A binder for this site on the ATP synthase epsilon chain of an Elusimicrobiota bacterium has to cover hydrophobic side chains displayed on β-strands, while accommodating the charged groups and exposed backbone around them. The starting design is a 65-residue minibinder that meets this surface with two helices. All structures and binding effects described here come from computation rather than measurement.

Target sequence: MNKLLLTILTPNRVLVENLEVESITIPAWDGEMCVLPGHIPYMAQLREGILKYKNGTDEEYISIFWGFFEVYKNKVTILAEDANTPKEIDEEKTRQEYQRAKDALISGGKKESMDELEAQMKKMMINLKLMNIRPKKKNN

Starting binder sequence: SKQEEEFIRAAEGAFDRLIAKLKDPAYSDEQRADIRLYTRALAKMYARMTGGDAEEIFNELMAQA

Modelled complex:
């Protein structure tokens, strides 16, 4: 049985450790890539986006916000600066925070401050996209 | 290569931020353990990219923290 071992870390926690998976789809800097067992050794930076991993009928999705990855001898290590699972995202609060950031951007300010707001809005949009990929539970 | 140089530069920037976190007394021992685990993993990638020794790189980083 040929599977990958997936580990996903942030500086704050271990999200996934030594999980057997059949495939991983990664938001690599130069574009989305799929990693399967037998992949040649490779390292790259990650961009912001959504990581997917699959094992049988199980599919899981995680938002990733910059980082590094390596595949080597079927071991995949994801080192994200920030990452979120769907369970960690409050969709309503995220929408409200997005609207507040948008309103703050309209009111203006220093360019550095506006660049930070735009970066925050991009993170919130990706987290909202993650919620659209995963069906909401009826009794949330 | 240019991609390798960019990876190295990004990793070095990440190390600076990780060391700063380890110096910050607001973090708990559990949080510091997670930061060190991440730092060790990045040091292994950095060592493979630069041809260096992961343990030596990690020990040097911990000495700065």
């Amino acid at each position: 049985m040929n599977k990958l071992l997936l580990t996903i870390l942030t500086p704050n926690r271990v999200l996934v450790e030594n999980l057997e998976v059949e495939s991983i789809t990664i938001p690599a800097w130069d574009g989305e890539m799929c990693v399967l067992p037998g992949h040649i050794p490779y390292m790259a930076q990650l961009r912001e986006g959504i990581l997917k991993y699959k094992n049988g009928t199980d599919e899981e999705y995680i938002s990733i916000f910059w980082g590094f990855f390596e595949v080597y001898k079927n071991k995949v290590t994801i080192l994200a600066e920030d990452a979120n699972t769907p369970k960690e995202i409050d969709e309503e609060k995220t929408r409200q925070e997005y609207q507040r950031a948008k309103d703050a951007l309209i009111s203006g300010g220093k360019k550095e401050s506006m660049d930070e707001l735009e970066a925050q809005m991009k993170k919130m949009m990706i987290n909202l996209k993650l919620m659209n990929i995963r069906p909401k539970k009826k009794n949330n | 290569s240019k991609q390798e140089e960019e990876f190295i530069r990004a990793a070095e920037g990440a190390f600076d931020r990780l060391i700063a976190k380890l110096k910050d007394p607001a973090y708990s021992d559990e949080q510091r353990a997670d930061i060190r685990l991440y730092t060790r993993a990045l040091a292994k990638m950095y060592a493979r990219m630069t041809g260096g020794d992961a343990e030596e790189i990690f020990n040097e980083l911990m000495a700065q923290a």

On helix 1 of the binder, Phe7, Ala10, Ala11 and Ala14 gather around target Phe68, and Arg17 pairs with target Glu81. Helix 2 runs from the target's Pro11 loop across Leu9 and Leu79 to Met43 and Glu70. Each trial modifies the incumbent, meaning the best design so far, and is compared with it.

Trial 1 makes the substitution F7E in helix 1, and predicted affinity falls. Binder Phe7 rests against target Met43, Ala44 and Phe68, whereas glutamate only grazes Ala44, Gln45 and Phe68. Binder Met49 gains contact with Phe68, but Ala14 loses it, and binder Tyr38 loses its hydrogen bond to the target backbone. A carboxylate probably covers this nonpolar patch poorly.

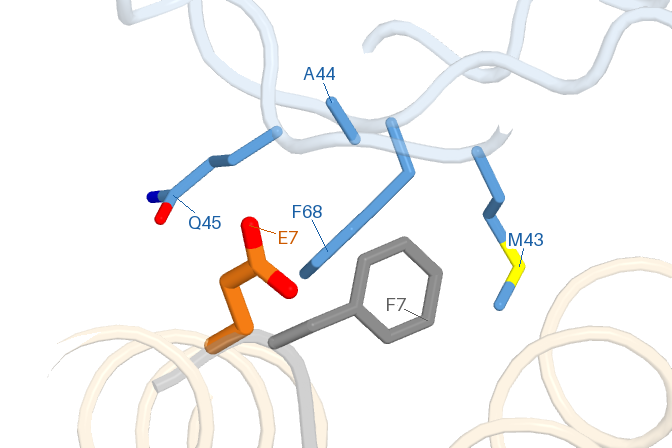
F7E is shown with target Met43, Ala44, Gln45 and Phe68, with the old side chain in gray, the new one in orange and target residues in blue. Here and below, any dashes link polar atoms that lie close in one sampled model; the text counts only contacts that most of the models share.

Trial 2 combines D34W and M49D, at opposite ends of helix 2's contact face, and scores far below the incumbent. Binder Asp34 originally lies against target Asn12 and Arg13, and binder Met49 against target Met43. The variant has no reliable placement, so neither the bulky indole nor the new charge can be singled out.

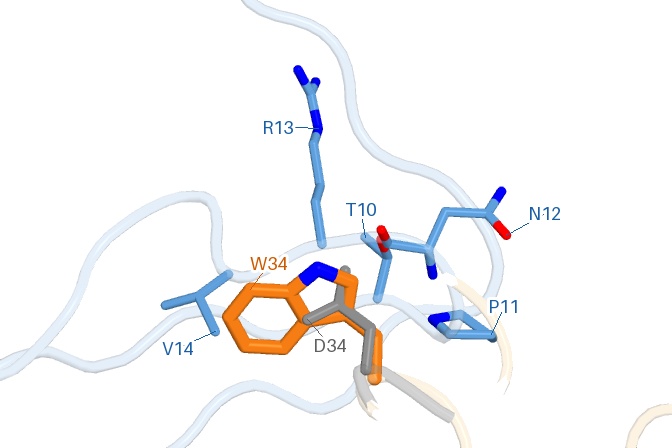
D34W is shown beside the target segment from Thr10 to Val14.

With Y38K and R48L in trial 3, predicted affinity falls sharply. In the incumbent, binder Tyr38 spans target Leu9, Thr10, Pro11, Leu79 and Ala80 and hydrogen-bonds to the Leu79 backbone, while binder Arg48 forms a salt bridge with target Glu70. No dependable complex emerges for the variant. Loss of the ring, the charge pair or both could be responsible.

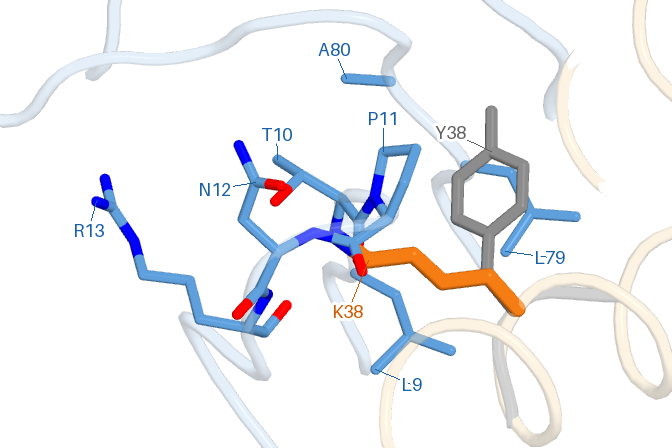
Y38K is overlaid on the earlier design's pose, near target Leu9 to Arg13, Leu79 and Ala80.

Trial 4, A11V, scores far below the incumbent. Both alanine and valine touch target Phe68 from helix 1, so the contacts do not explain the loss. Valine's branched side chain may crowd a closely fitted surface, and it is also less favorable in a helix.

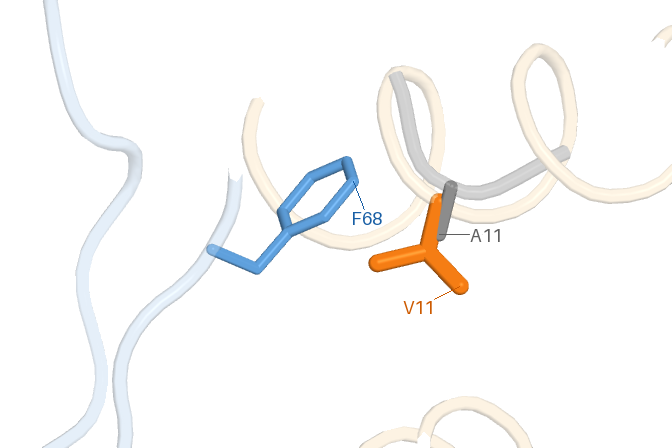
A11V is shown next to target Phe68.

In trial 5, R48E reverses a charge on helix 2, and predicted affinity falls. The arginine contacts target Met43 and Tyr72 and pairs with Glu70, whereas glutamate retains only Met43. The likely cost is the lost salt bridge, compounded by placing one carboxylate near another.

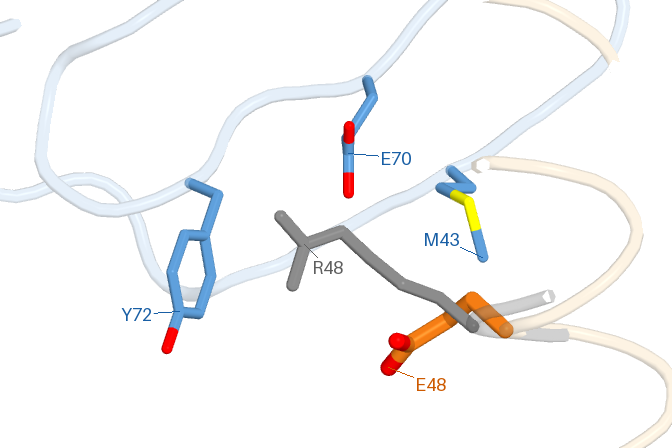
R48E is shown with target Met43, Glu70 and Tyr72.

Trial 6 introduces Y38W, which brings a large fall in predicted affinity. Tyrosine fits between target Pro11 and Leu79 and bonds to the backbone there, but the tryptophan variant cannot be positioned with confidence. Aromatic character alone appears insufficient: the indole is larger and cannot put a hydrogen-bond donor where the phenol does.

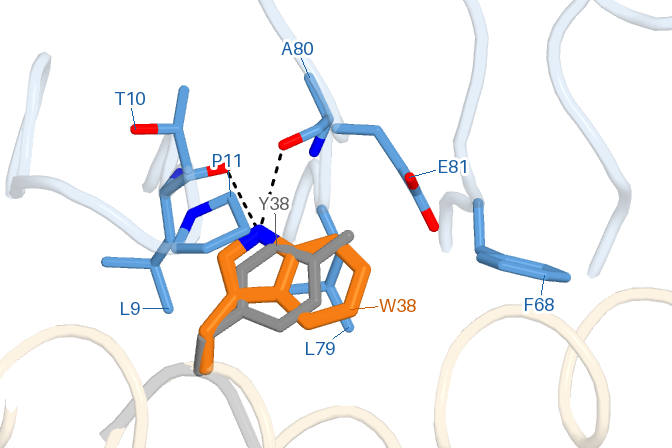
Y38W is shown among target Leu9, Thr10, Pro11, Phe68, Leu79, Ala80 and Glu81.

Trial 7 pairs Q3F in helix 1 with L42F in helix 2, and the variant scores far below the incumbent. Binder Gln3 only skims the target, while Phe3 settles against target Met43, Ala44, Gln45 and Phe68. Binder Phe42 keeps the leucine's partners, target Phe68 and Leu79. However, binder Ala11 and Ala14 lose Phe68, and Phe7 loses target Ala44. The added bulk seems to displace existing packing, though the two rings' effects cannot be separated.

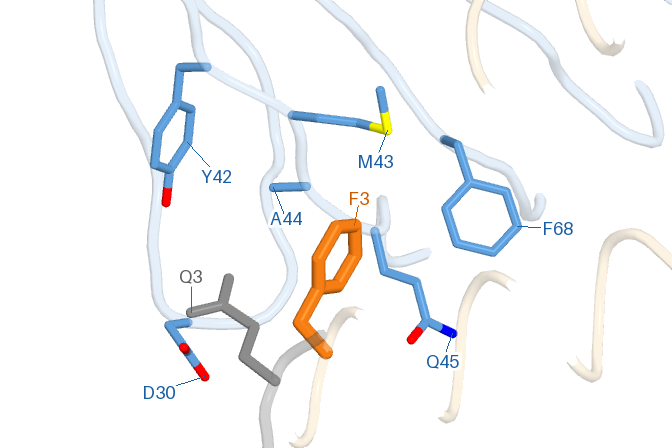
Q3F is shown with target Asp30, Tyr42 to Gln45, and Phe68.

When trial 8 places L37R on helix 2, predicted affinity falls. Arginine keeps the leucine's contact with target Leu9, reaches Val14 and forms a salt bridge with Glu17. These gains do not account for the result. An exposed charge pair may be worth less than a compact hydrophobic side chain over Leu9.

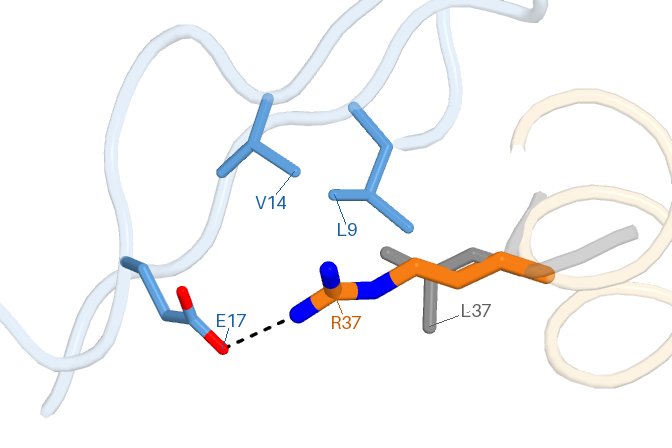
L37R is shown with target Leu9, Val14 and Glu17.

Trial 9, A14I, scores far below the incumbent. Binder Ala14 sits against target Phe68, and with isoleucine the binding arrangement becomes uncertain. Taken with A11V, this suggests that this face of helix 1 has little room for branched side chains.

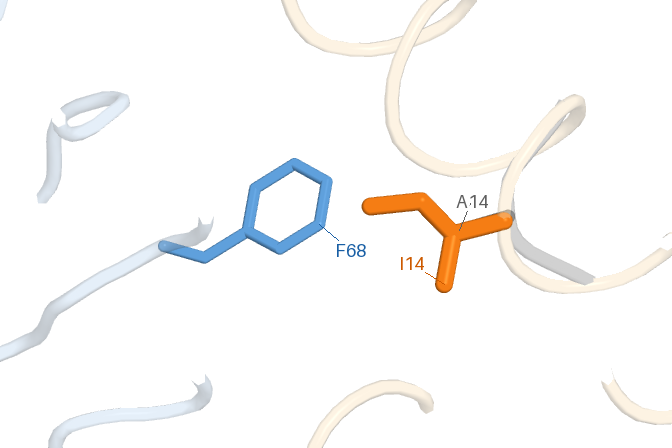
A14I is overlaid on the earlier design's pose beside target Phe68.

Trial 10 combines D34Q and A41K on helix 2, and predicted affinity rises. Binder Gln34 stays against target Asn12 and Arg13 and adds hydrogen bonds to the backbone of Thr10 and Arg13. Binder Lys41 keeps the alanine's contact with target Leu79 and extends to Leu9, while the backbone hydrogen bond between binder Ile35 and target Pro11 disappears. An amide can donate hydrogen bonds that aspartate cannot, and lysine's methylene groups can cover leucines, so either substitution may contribute. Both are carried forward in the new incumbent.

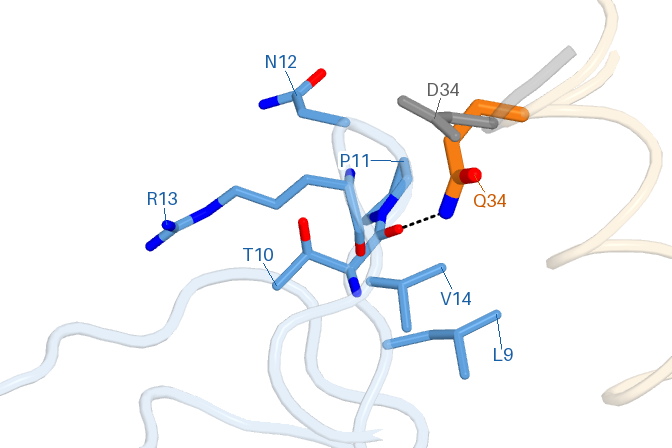
D34Q is shown beside the target segment from Leu9 to Val14.

In trial 11, the helix 1 pair E6Q and F7W scores below this incumbent. Binder position 6 remains at the margin of target Gln45. Trp7 hydrogen-bonds to the target's Ala44 backbone and contacts Ala44, Gln45 and Phe68, but gives up target Met43, as does binder Met45. Uncovering Met43 may outweigh the new bond, although an effect of E6Q is not excluded.

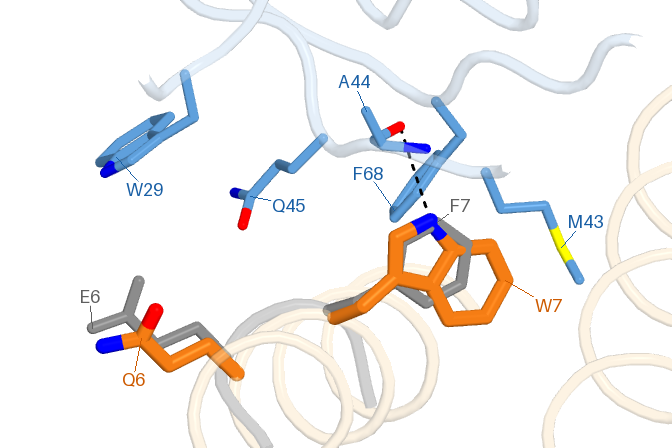
F7W and E6Q are shown with target Trp29, Met43, Ala44, Gln45 and Phe68.

Trial 12 makes Y38F and M49R, and predicted affinity falls steeply. The incumbent's Tyr38 now bonds to the backbone of both target Leu79 and Ala80. Phe38, lacking the hydroxyl, instead lies against target Ala44, Gln45 and Phe68. Binder position 49 leaves target Met43 and, as arginine, bonds to the Pro11 backbone. This exchange of partners implies a reoriented binder, which either substitution could have prompted.

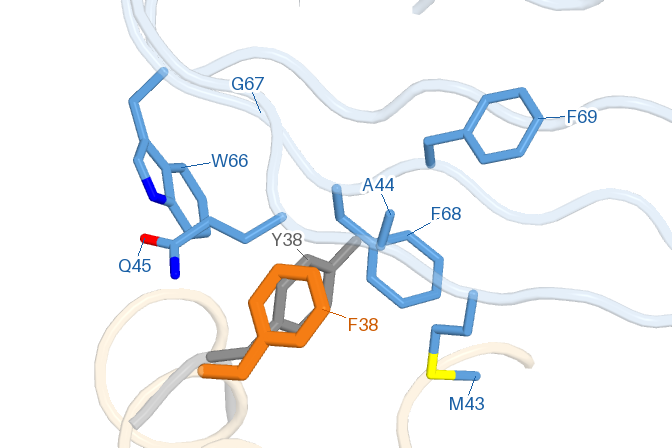
Y38F is shown with the old binder overlaid on the new pose, near target Met43 to Gln45 and Trp66 to Phe69.

The trial 13 variant, carrying F7S and Q34F, scores far below the incumbent. Binder Ser7 scarcely reaches target Gln45 and Phe68, leaving the ring's former patch largely uncovered. Binder Phe34 lies along target Asn12, Arg13 and Val14 without the glutamine's hydrogen bonds. Binder Ala14 and Leu37 also lose target Phe68 and Leu9, respectively, so both helices appear to give up useful interactions.

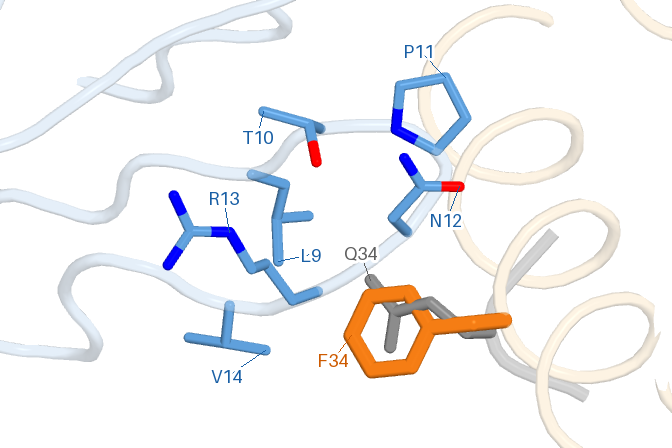
Q34F is shown with target residues Leu9 through Val14.

Trial 14 introduces Q3R near the start of helix 1, and predicted affinity rises. In the incumbent, binder Gln3 hydrogen-bonds to target Asp30 and Tyr42, whereas arginine only brushes them, so direct contacts do not explain the gain. Longer-range attraction to Asp30 is one possibility. Q3R is retained, and this variant becomes the incumbent.

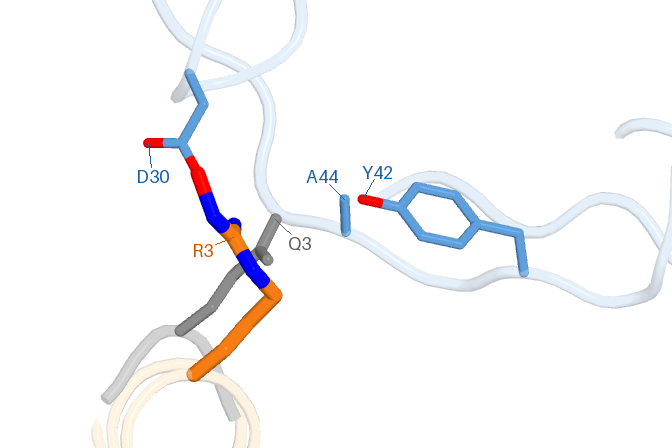
Q3R is shown with target Asp30, Tyr42 and Ala44.

With E6T and Q34Y, trial 15 scores below the incumbent. Binder Thr6 is peripheral like the glutamate before it, just reaching target Trp29 and Gln45. Binder Tyr34 still contacts target Asn12 and Arg13 but lacks the bonds to the Thr10 and Arg13 backbone. Their loss is a plausible cause, though it is not isolated from E6T.

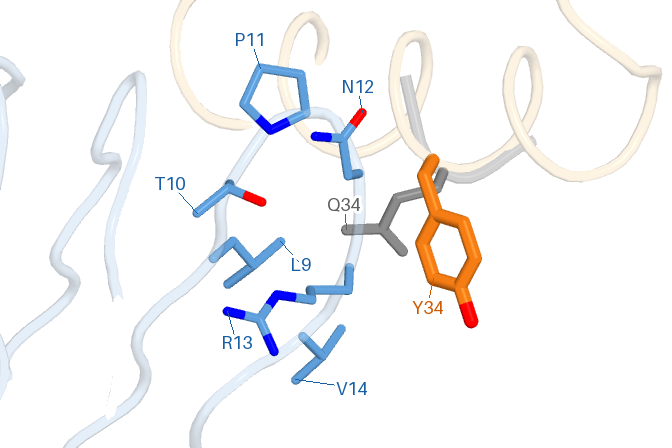
Q34Y is shown along the target stretch from Leu9 to Val14.

Trial 16, I35L, leaves predicted affinity essentially unchanged. Both isomers rest against target Pro11 from helix 2, suggesting that this contact tolerates either branching pattern. The incumbent keeps Ile35.

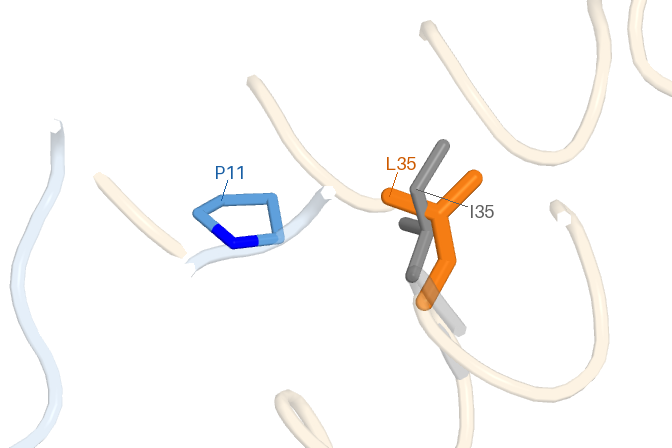
I35L is shown next to target Pro11.

Trial 17 shortens a helix 2 side chain with Q31A, and predicted affinity falls. Binder Gln31 makes only glancing contact with target Pro11, and alanine makes no consistent contact at all. So small a change offers little explanation, although the glutamine may help position this part of the helix.

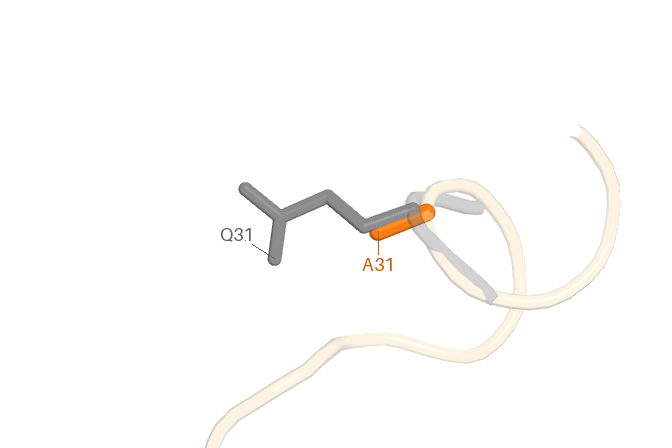
Q31A is shown with no target residue near enough to be drawn.

Trial 18 combines A10K and Y38R and scores far below the incumbent. Binder Ala10 lies against target Gln45 and Phe68, and binder Tyr38 bridges the target's Pro11 loop and the Leu79 and Ala80 backbone. The variant yields no trustworthy arrangement. Long, charged side chains may fit poorly at either position, and their effects remain entangled.

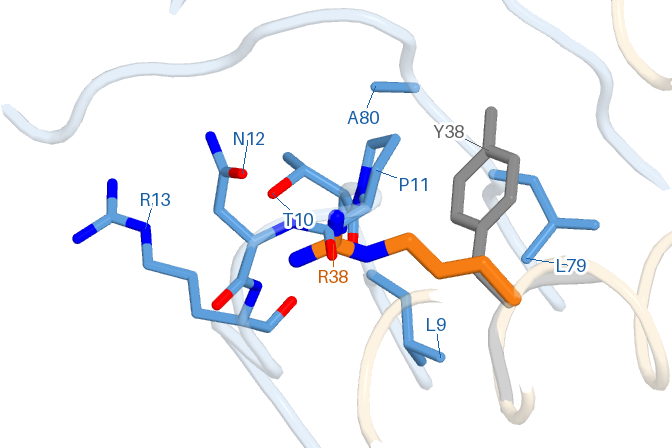
Y38R is overlaid on the earlier design's pose, with target Leu9 to Arg13, Leu79 and Ala80.

The best design overall is the trial 14 variant, which carries Q3R, D34Q and A41K. It scores far above the starting design, and its interface is predicted with confidence.

Final binder sequence: SKREEEFIRAAEGAFDRLIAKLKDPAYSDEQRAQIRLYTRKLAKMYARMTGGDAEEIFNELMAQA

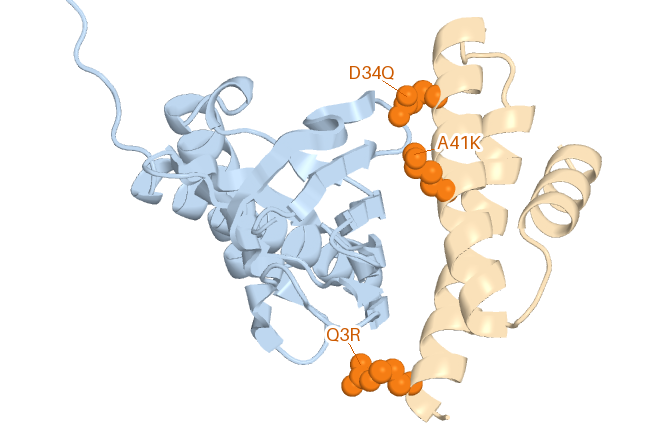
The final complex is shown with the target in pale blue, the binder in pale orange and the side chains changed by Q3R, D34Q and A41K as orange spheres.

For this target, the predictions favor a closely fitted hydrophobic center with polar groups matched to its edges. On helix 2, binder position 38 calls for tyrosine, whose ring covers the surface between target Pro11 and Leu79 while its hydroxyl reaches the backbone. Every variant replacing it scores far lower, although only tryptophan is tested alone. Binder Leu37, Leu42, Met45 and Met49 extend the nonpolar cover across target Leu9, Leu79, Phe68 and Met43, and either isoleucine or leucine serves at position 35. On helix 1, the favored arrangement around target Phe68 is phenylalanine at position 7 with small residues nearby, most clearly alanine at 11 and 14.

At the edges, the predictions favor binder Arg48 opposite target Glu70, arginine at position 3 and glutamine at 31. They also favor the combination of binder Gln34, bonding to the backbone around the target's Pro11 loop, with Lys41 lying across target Leu9 and Leu79. The salt bridge from binder Arg17 to target Glu81 is present in the final design but untested. The changes to avoid are acidic residues at positions 7 and 48, branched side chains at 11 and 14, arginine at 37, and larger aromatic rings that gain contacts at the expense of the existing fit around target Phe68 and Met43.